Researcher: How does a binder cover a greasy patch on a helical surface while also satisfying the charged side chains around it? That is the problem at this site on a DUF1059 domain-containing protein from Mesorhizobium.

The target sequence is: MADYHSSKNISAQDCEIIRGAFRKSVVENRIAEQEWRMHAEELARELTDIDEIDPDVLDWIVAK

The starting design, an 87-residue minibinder, is: SEEEELEEVEEQFEELMERFRRIYERYARKRAASGGEASEQLDELFERVDRIFRRFAERLAKRDPKAPRMLTFLNALLDVLEERVDQ

Here is the predicted structure of the unmutated complex.
Amino acid sequence: MADYHSSKNISAQDCEIIRGAFRKSVVENRIAEQEWRMHAEELARELTDIDEIDPDVLDWIVAK
Amino acid sequence: SEEEELEEVEEQFEELMERFRRIYERYARKRAASGGEASEQLDELFERVDRIFRRFAERLAKRDPKAPRMLTFLNALLDVLEERVDQ
């Protein structure tokens, strides 16, 4: 399936890594909940080099 | 001050780089002990984390005000690497 450019899929492994790192980061840096989605996006871009992160992935990462 | 915070971040980053080196060395030893049985996914993750560390060093040299918050991310990445190496 090629719904977008070839390097834009985030693997399940990457999603798990980002979510784990996100959870630690929001606690340690006391990141306000309204900033969570933006912060998750920043972390995902760092790990994957993907500019446009799938909104469903971001929702899953920030889910309590 | 902001300058003092960034200097503390530089010291913490140096500690994280040393931790990264130790994790990589342990991975290399386990890989050699298991007859070269390696995870291509884990090799790739080490390379990506290395690139992230290099980019962080550049941000810190430019005194990026967002650098301090990224230390937690770097530390979390090392926790993941270490956990995967121990598996």
């Amino acid at each position: 399936m090629a719904d977008y450019h070839s390097s834009k899929n985030i693997s399940a492994q990457d999603c798990e890594i980002i979510r784990g790192a996100f959870r630690k980061s929001v606690v340690e840096n006391r990141i306000a909940e309204q900033e969570w989605r933006m912060h998750a996006e920043e972390l995902a871009r760092e790990l994957t080099d993907i500019d446009e992160i799938d909104p469903d992935v971001l929702d899953w990462i920030v889910a309590k | 001050s902001e300058e003092e915070e960034l200097e503390e971040v530089e010291e913490q980053f140096e500690e994280l780089m040393e931790r990264f080196r130790r994790i990589y060395e342990r991975y290399a030893r386990k890989r050699a002990a298991s007859g070269g049985e390696a995870s291509e996914q884990l090799d790739e993750l080490f390379e990506r984390v290395d690139r992230i560390f290099r980019r962080f060093a550049e941000r810190l040299a430019k005194r990026d005000p967002k650098a301090p918050r990224m230390l937690t991310f770097l530390n979390a990445l090392l926790d993941v690497l270490e956990e995967r190496v121990d598996q």

Modeller: It meets the site with its second and third helices. All the structures and outcomes here are computed, not measured, and real binding may differ. Each mutant is compared with the current lead, initially the starting design.

Researcher: Binder Thr72, in helix 3, rests against target Lys24 and Ser25 and hydrogen-bonds to Glu28 and Asn29. What does Thr72→Ser do?

Modeller: Predicted affinity is lower, so threonine stays. Serine hydrogen-bonds to target Ser25 and Asn29, but the Lys24 contact and the bond to Glu28 disappear, as does binder Arg48's bond to the target backbone. The methyl group may help seat the helix in this design.

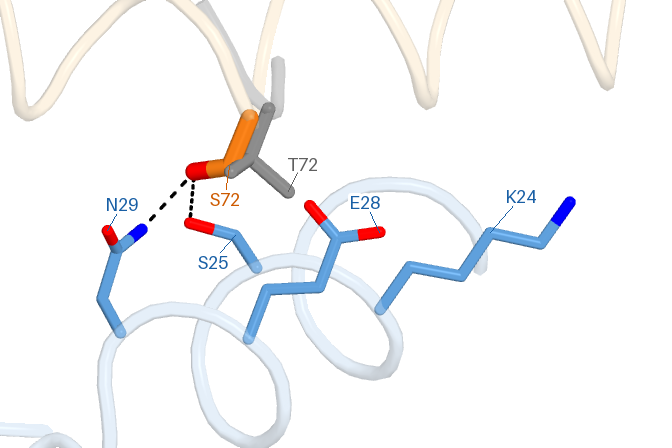
Thr72→Ser, with the old side chain gray, the new one orange, and target Lys24, Ser25, Glu28 and Asn29 blue. Dashes in these pictures mark polar contacts in a single prediction; the description keeps to bonds found in a majority of the models.

Researcher: Next door, binder Phe73 lies against target Ala21, Leu43 and Glu46. What about Phe73→Ala?

Modeller: That mutant has much lower predicted affinity. Alanine contacts only target Leu47, and binder Arg55 loses its salt bridge to target Glu46. Removing the ring probably leaves the hydrophobic patch underfilled.

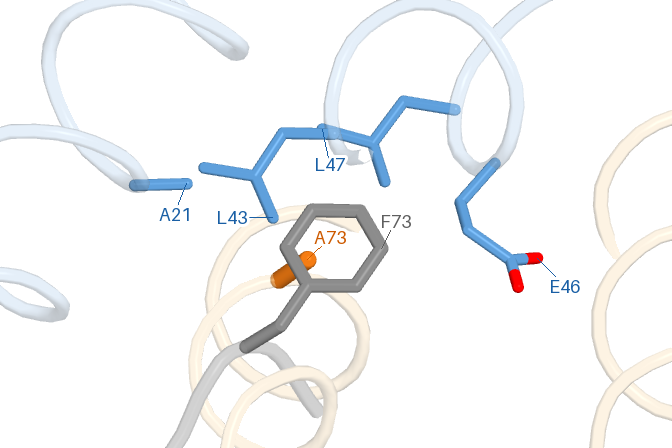
Phe73→Ala beside target Ala21, Leu43, Glu46 and Leu47.

Researcher: Binder Asp79, further along helix 3, forms a salt bridge with target Lys24. How does Asp79→Asn fare?

Modeller: Predicted affinity is far lower, and the binder cannot be placed reliably on the target. Asparagine is similar in size but neutral, which suggests that the charge matters here.

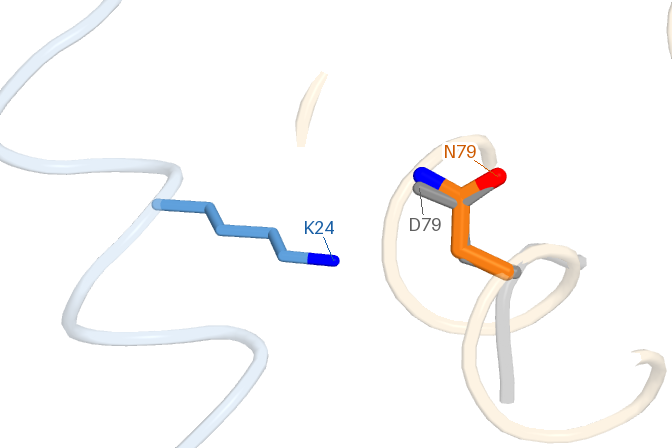
Asp79→Asn with target Lys24.

Researcher: Binder Leu77, on the same helix, only grazes target Ile17 and Leu47. What happens with Leu77→Asn?

Modeller: It gives much lower predicted affinity, with no dependable model of the complex. Such light contacts hardly explain that. A polar amide may be costly between hydrophobic surfaces, or may unsettle the binder's helix.

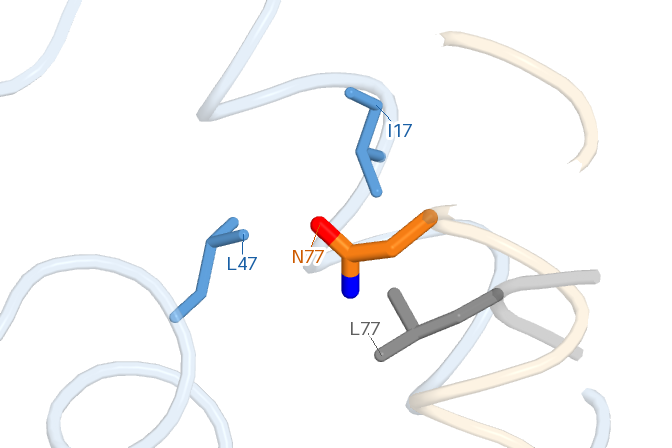
Leu77→Asn near target Ile17 and Leu47.

Researcher: Phe73→Tyr adds a hydroxyl to the ring that meets target Ala21, Leu43 and Glu46. What follows?

Modeller: Predicted affinity is far lower, and the binding arrangement becomes uncertain. The hydroxyl may lack room, or be buried without a hydrogen-bond partner.

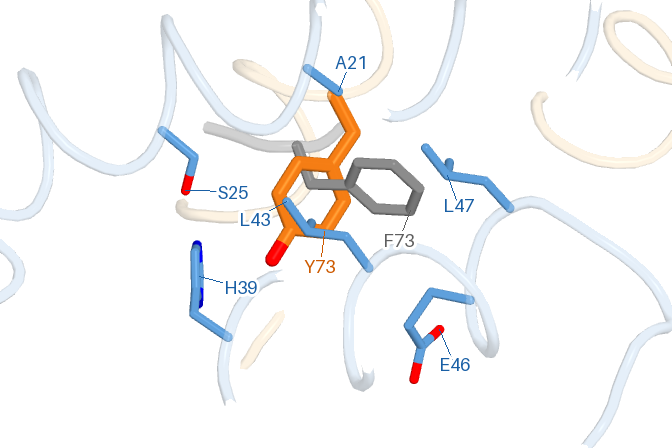
Phe73→Tyr among target Ala21, Ser25, His39, Leu43, Glu46 and Leu47.

Researcher: Binder Arg69, in helix 3, lies along target Asn29, Ile31 and His39, and its backbone hydrogen-bonds to Asn29. What of Arg69→Met?

Modeller: The result is much lower predicted affinity and no trustworthy placement. Methionine is long and flexible too, so the charged, polar tip is probably what is missed.

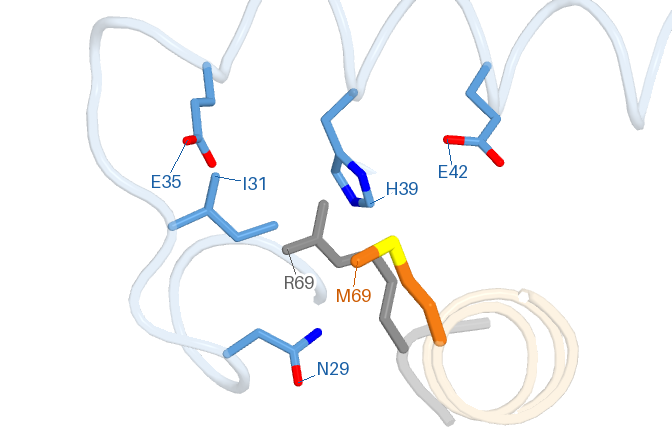
Arg69→Met with target Asn29, Ile31, Glu35, His39 and Glu42.

Researcher: In helix 2, binder Ile52 sits against target Glu46 and Leu47. What does Ile52→Leu give?

Modeller: Far lower predicted affinity, with the complex left unresolved. The two side chains are isomers and both hydrophobic, so the position of the branch presumably matters to the fit.

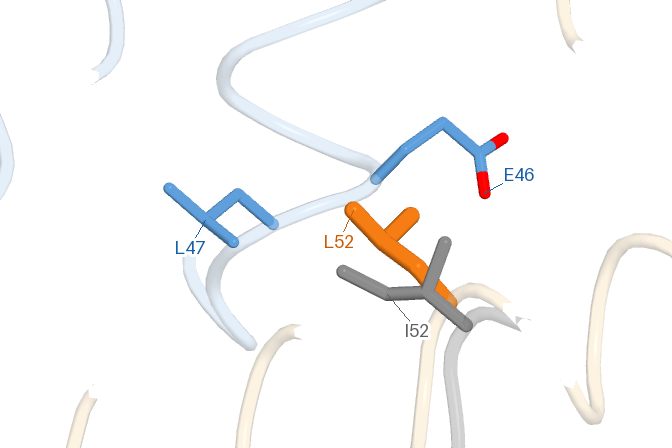
Ile52→Leu beside target Glu46 and Leu47.

Researcher: And Phe73→Gln, replacing the ring that touches target Ala21, Leu43 and Glu46?

Modeller: Predicted affinity is much lower here too, and no clear binding mode emerges. Glutamine has reach, but its amide would probably give up water for little return on this patch.

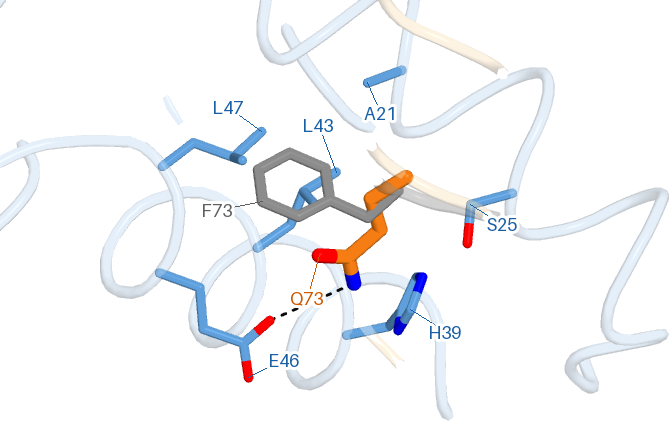
Phe73→Gln among target Ala21, Ser25, His39, Leu43, Glu46 and Leu47.

Researcher: Binder Gln41, in helix 2, has no consistent contact with the target. How does Gln41→Thr compare?

Modeller: Its predicted affinity is far lower. Threonine just brushes target Gln13, while binder Arg48 and Thr72 each lose a hydrogen bond and binder Val80 leaves target Ile17. The local contact doesn't explain this, though threonine's weaker preference for helices could act indirectly.

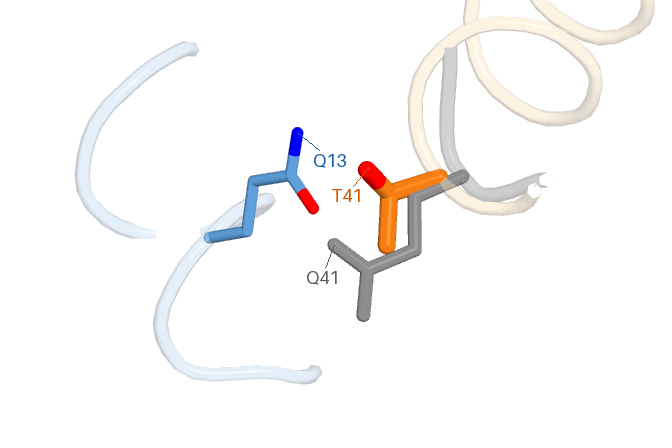
Gln41→Thr near target Gln13.

Researcher: Near the end of helix 3, binder Arg84 leans on target Gln13. What about Arg84→Lys?

Modeller: Predicted affinity is essentially unchanged, and the current lead keeps arginine. Lysine only skims target Gln13, so either that contact contributes little or both long, positive side chains serve.

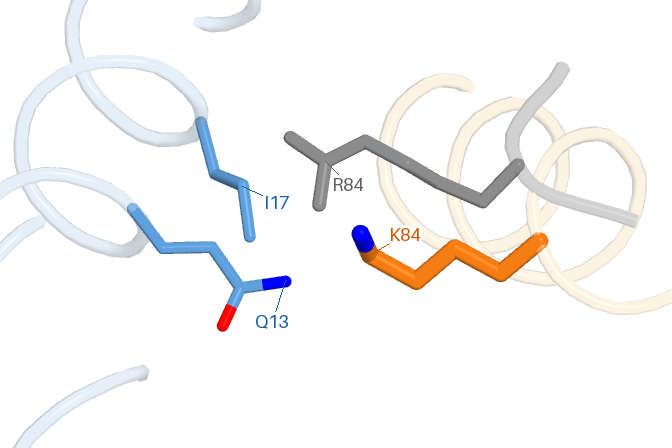
Arg84→Lys with target Gln13 and Ile17.

Researcher: Binder Arg48, in helix 2, forms a salt bridge with target Asp14, touches Leu47 and hydrogen-bonds to that leucine's backbone. What does Arg48→Ile do?

Modeller: It leaves predicted affinity much lower and the binder's position in doubt. Isoleucine can supply neither polar interaction, which is the likely cost.

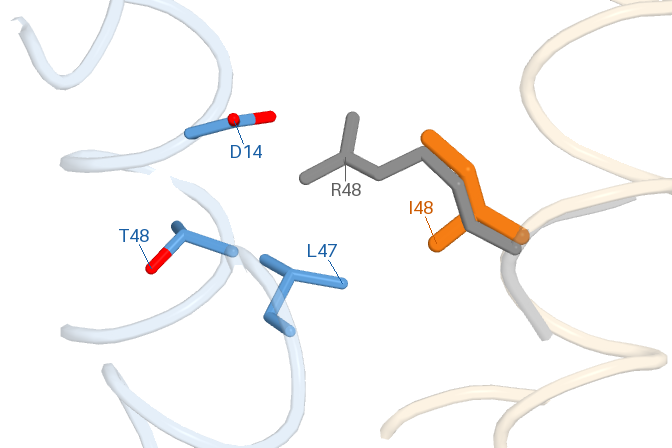
Arg48→Ile, with the mutant laid onto the current lead's pose, beside target Asp14, Leu47 and Thr48.

Researcher: What about Phe73→Leu, again where the ring meets target Ala21, Leu43 and Glu46?

Modeller: Predicted affinity is higher, and this mutant becomes the current lead. Leucine nestles against target Ala21, Glu46 and Leu47, and its neighbours adjust. Binder Lys66 now touches target Glu42, binder Thr72 bonds to the backbone of target Ala21 instead of to Glu28, and binder Arg69's backbone bond moves from target Asn29 to Ser25. Binder Ile52 loses contact with target Glu46. Leucine probably lets the helix settle better than a ring does, while supplying hydrophobic bulk that alanine and glutamine lack.

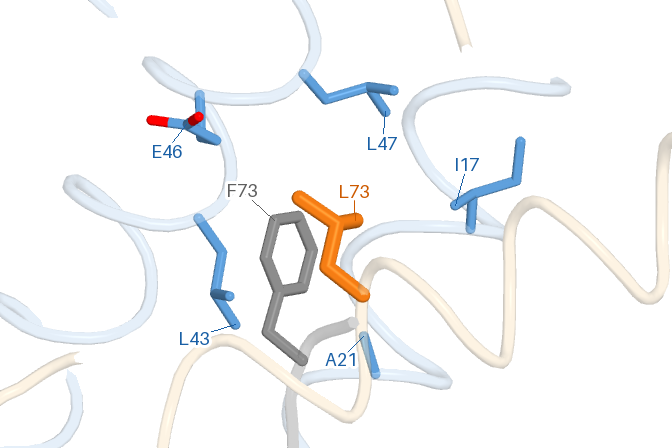
Phe73→Leu among target Ile17, Ala21, Leu43, Glu46 and Leu47.

Researcher: Binder Arg59, in helix 2, makes a salt bridge to target Glu46. How does Arg59→Tyr fare?

Modeller: Against the current lead, predicted affinity is far lower. Tyrosine scarcely reaches target Glu46, and the binder shifts. Target Glu42 pairs with binder Arg69 in place of Lys66, and binder Leu45 meets target Ile17. These new contacts apparently cannot make up for the lost charge pairs.

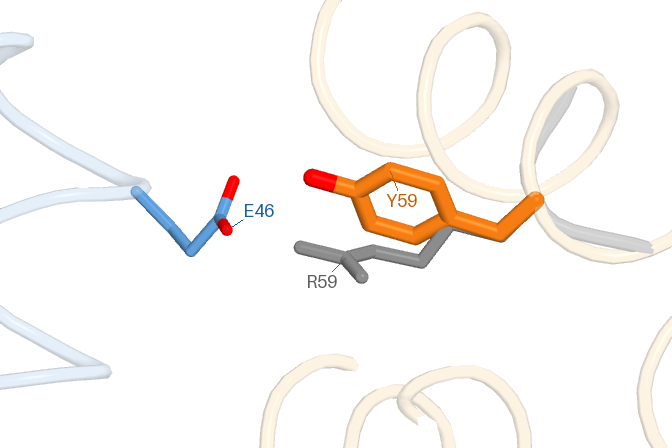
Arg59→Tyr near target Glu46, with the old binder laid onto the new pose.

Researcher: And Arg59→Ser, at that same bridge to target Glu46?

Modeller: Predicted affinity is again much lower, this time without a credible placement. With both a large and a small neutral replacement faring poorly, a long, positive side chain seems to be what suits that glutamate.

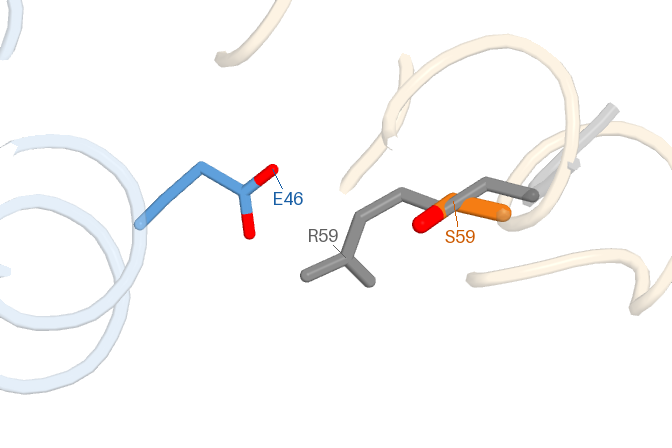
Arg59→Ser near target Glu46, with the mutant laid onto the current lead's pose.

Researcher: Binder Arg69 now has a salt bridge to target Glu35 and a bond from its own backbone to target Ser25, and still lies along Asn29, Ile31 and His39. What happens with Arg69→Leu?

Modeller: The mutant shows far lower predicted affinity, and its docking is unreliable. As with methionine, a nonpolar side chain probably cannot replace arginine's combination of packing and charge.

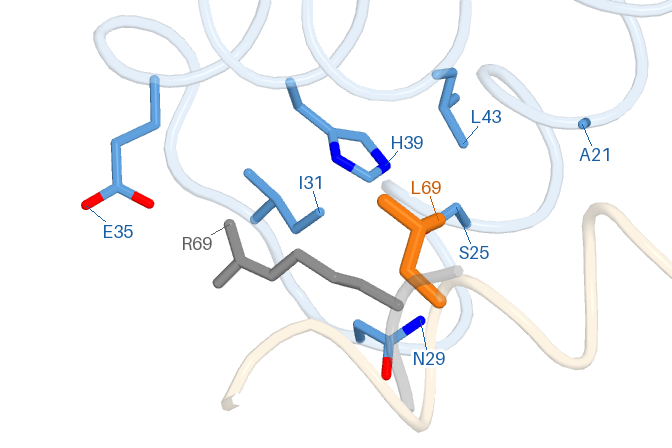
Arg69→Leu, with the mutant laid onto the current lead's pose, near target residues including Ser25, Asn29, Ile31, Glu35 and His39.

Researcher: In the current lead, binder Thr72 touches target Ala21, Lys24 and Ser25 and bonds to the Ala21 backbone. What does Thr72→Ser do here?

Modeller: Predicted affinity is higher, so the current lead now carries Ser72 as well as Leu73. Serine keeps the hydrogen bond and the contacts with target Ala21 and Ser25, though the Lys24 contact goes, as does binder Arg69's backbone bond to target Ser25. The contacts don't explain the gain. The same edit lowers predicted affinity beside binder Phe73, so Leu73 perhaps seats the helix where the methyl is no longer useful.

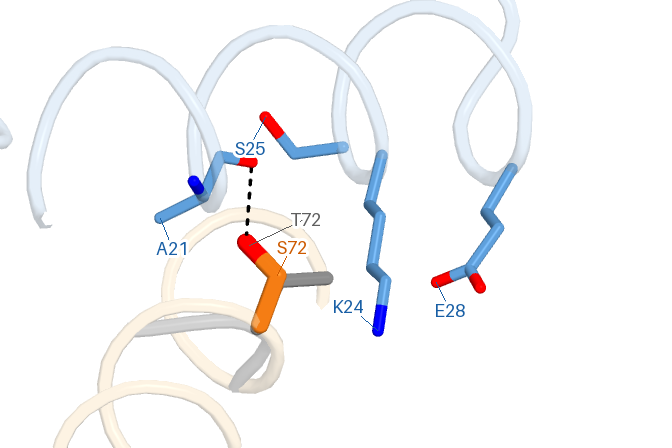
Thr72→Ser with target Ala21, Lys24, Ser25 and Glu28.

Researcher: Binder Leu73 now rests on target Ala21, Leu43 and Glu46. What about Leu73→Ala?

Modeller: That brings much lower predicted affinity and no well-defined complex. A lone methyl again appears too small to fill the space.

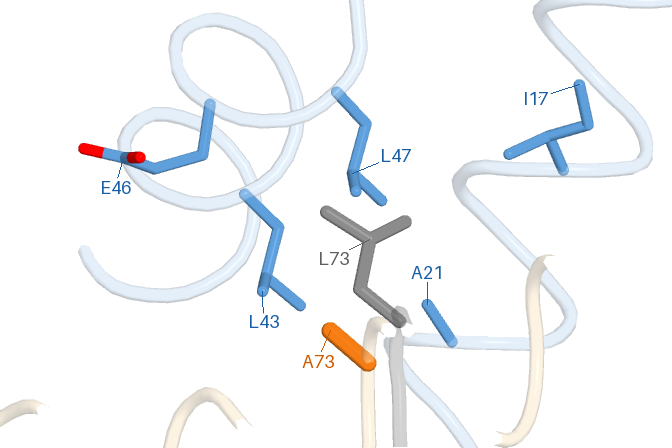
Leu73→Ala among target Ile17, Ala21, Leu43, Glu46 and Leu47.

Researcher: Binder Lys66, early in helix 3, forms a salt bridge with target Glu42. How does Lys66→Asn compare?

Modeller: Predicted affinity is far lower. Asparagine makes only a glancing contact with target Glu42, and being short and neutral, it probably cannot stand in for the salt bridge.

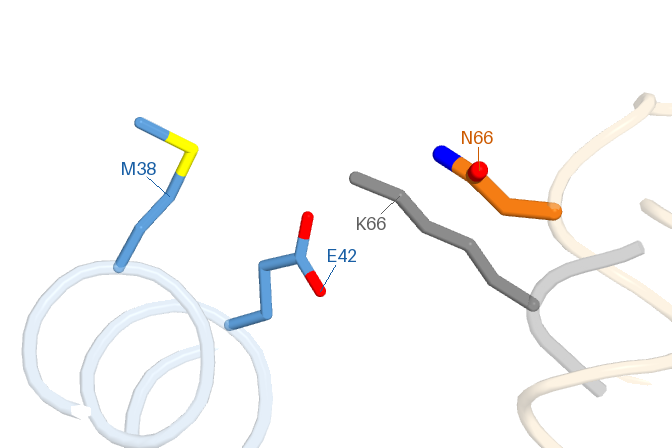
Lys66→Asn near target Met38 and Glu42.

Researcher: Which design comes out best overall?

Modeller: The one carrying Thr72→Ser/Phe73→Leu, whose predicted affinity is much higher than the starting design's and whose interface is modelled with confidence.

Its sequence is: SEEEELEEVEEQFEELMERFRRIYERYARKRAASGGEASEQLDELFERVDRIFRRFAERLAKRDPKAPRMLSLLNALLDVLEERVDQ

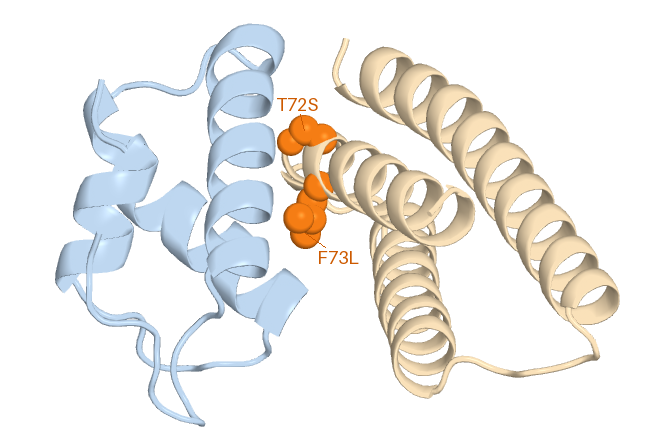
The whole final complex, with the target pale blue, the binder pale orange, and the Thr72→Ser/Phe73→Leu side chains as orange spheres.

Researcher: So what does this target want from a binder?

Modeller: The predictions favor a closely fitted hydrophobic center. Binder Leu73 covers target Ala21 and Leu43, Ile52 meets target Leu47, and Leu77 meets target Ile17 and Leu47. Binder Met70 and Val80 add packing, though no mutant tests them. At binder position 72, serine bonded to the target backbone is favored beside Leu73, but threonine does better beside Phe73.

Around that center, they favor long, positive side chains facing the target's acids: binder Arg48 for target Asp14, Arg59 for target Glu46, Lys66 for target Glu42 and Arg69 for target Glu35, with the untested Arg55 bridging target Glu46 and Asp49. Binder Asp79 is preferred over asparagine in the starting design, although its salt bridge is not among the final contacts. Binder position 84 accepts arginine or lysine.

The predictions argue against neutralizing those salt bridges, making binder position 73 tiny, polar or aromatic, and putting asparagine at 77. They also disfavor leucine at 52 and threonine at 41, so neither chemical similarity nor a lack of target contacts makes an edit safe.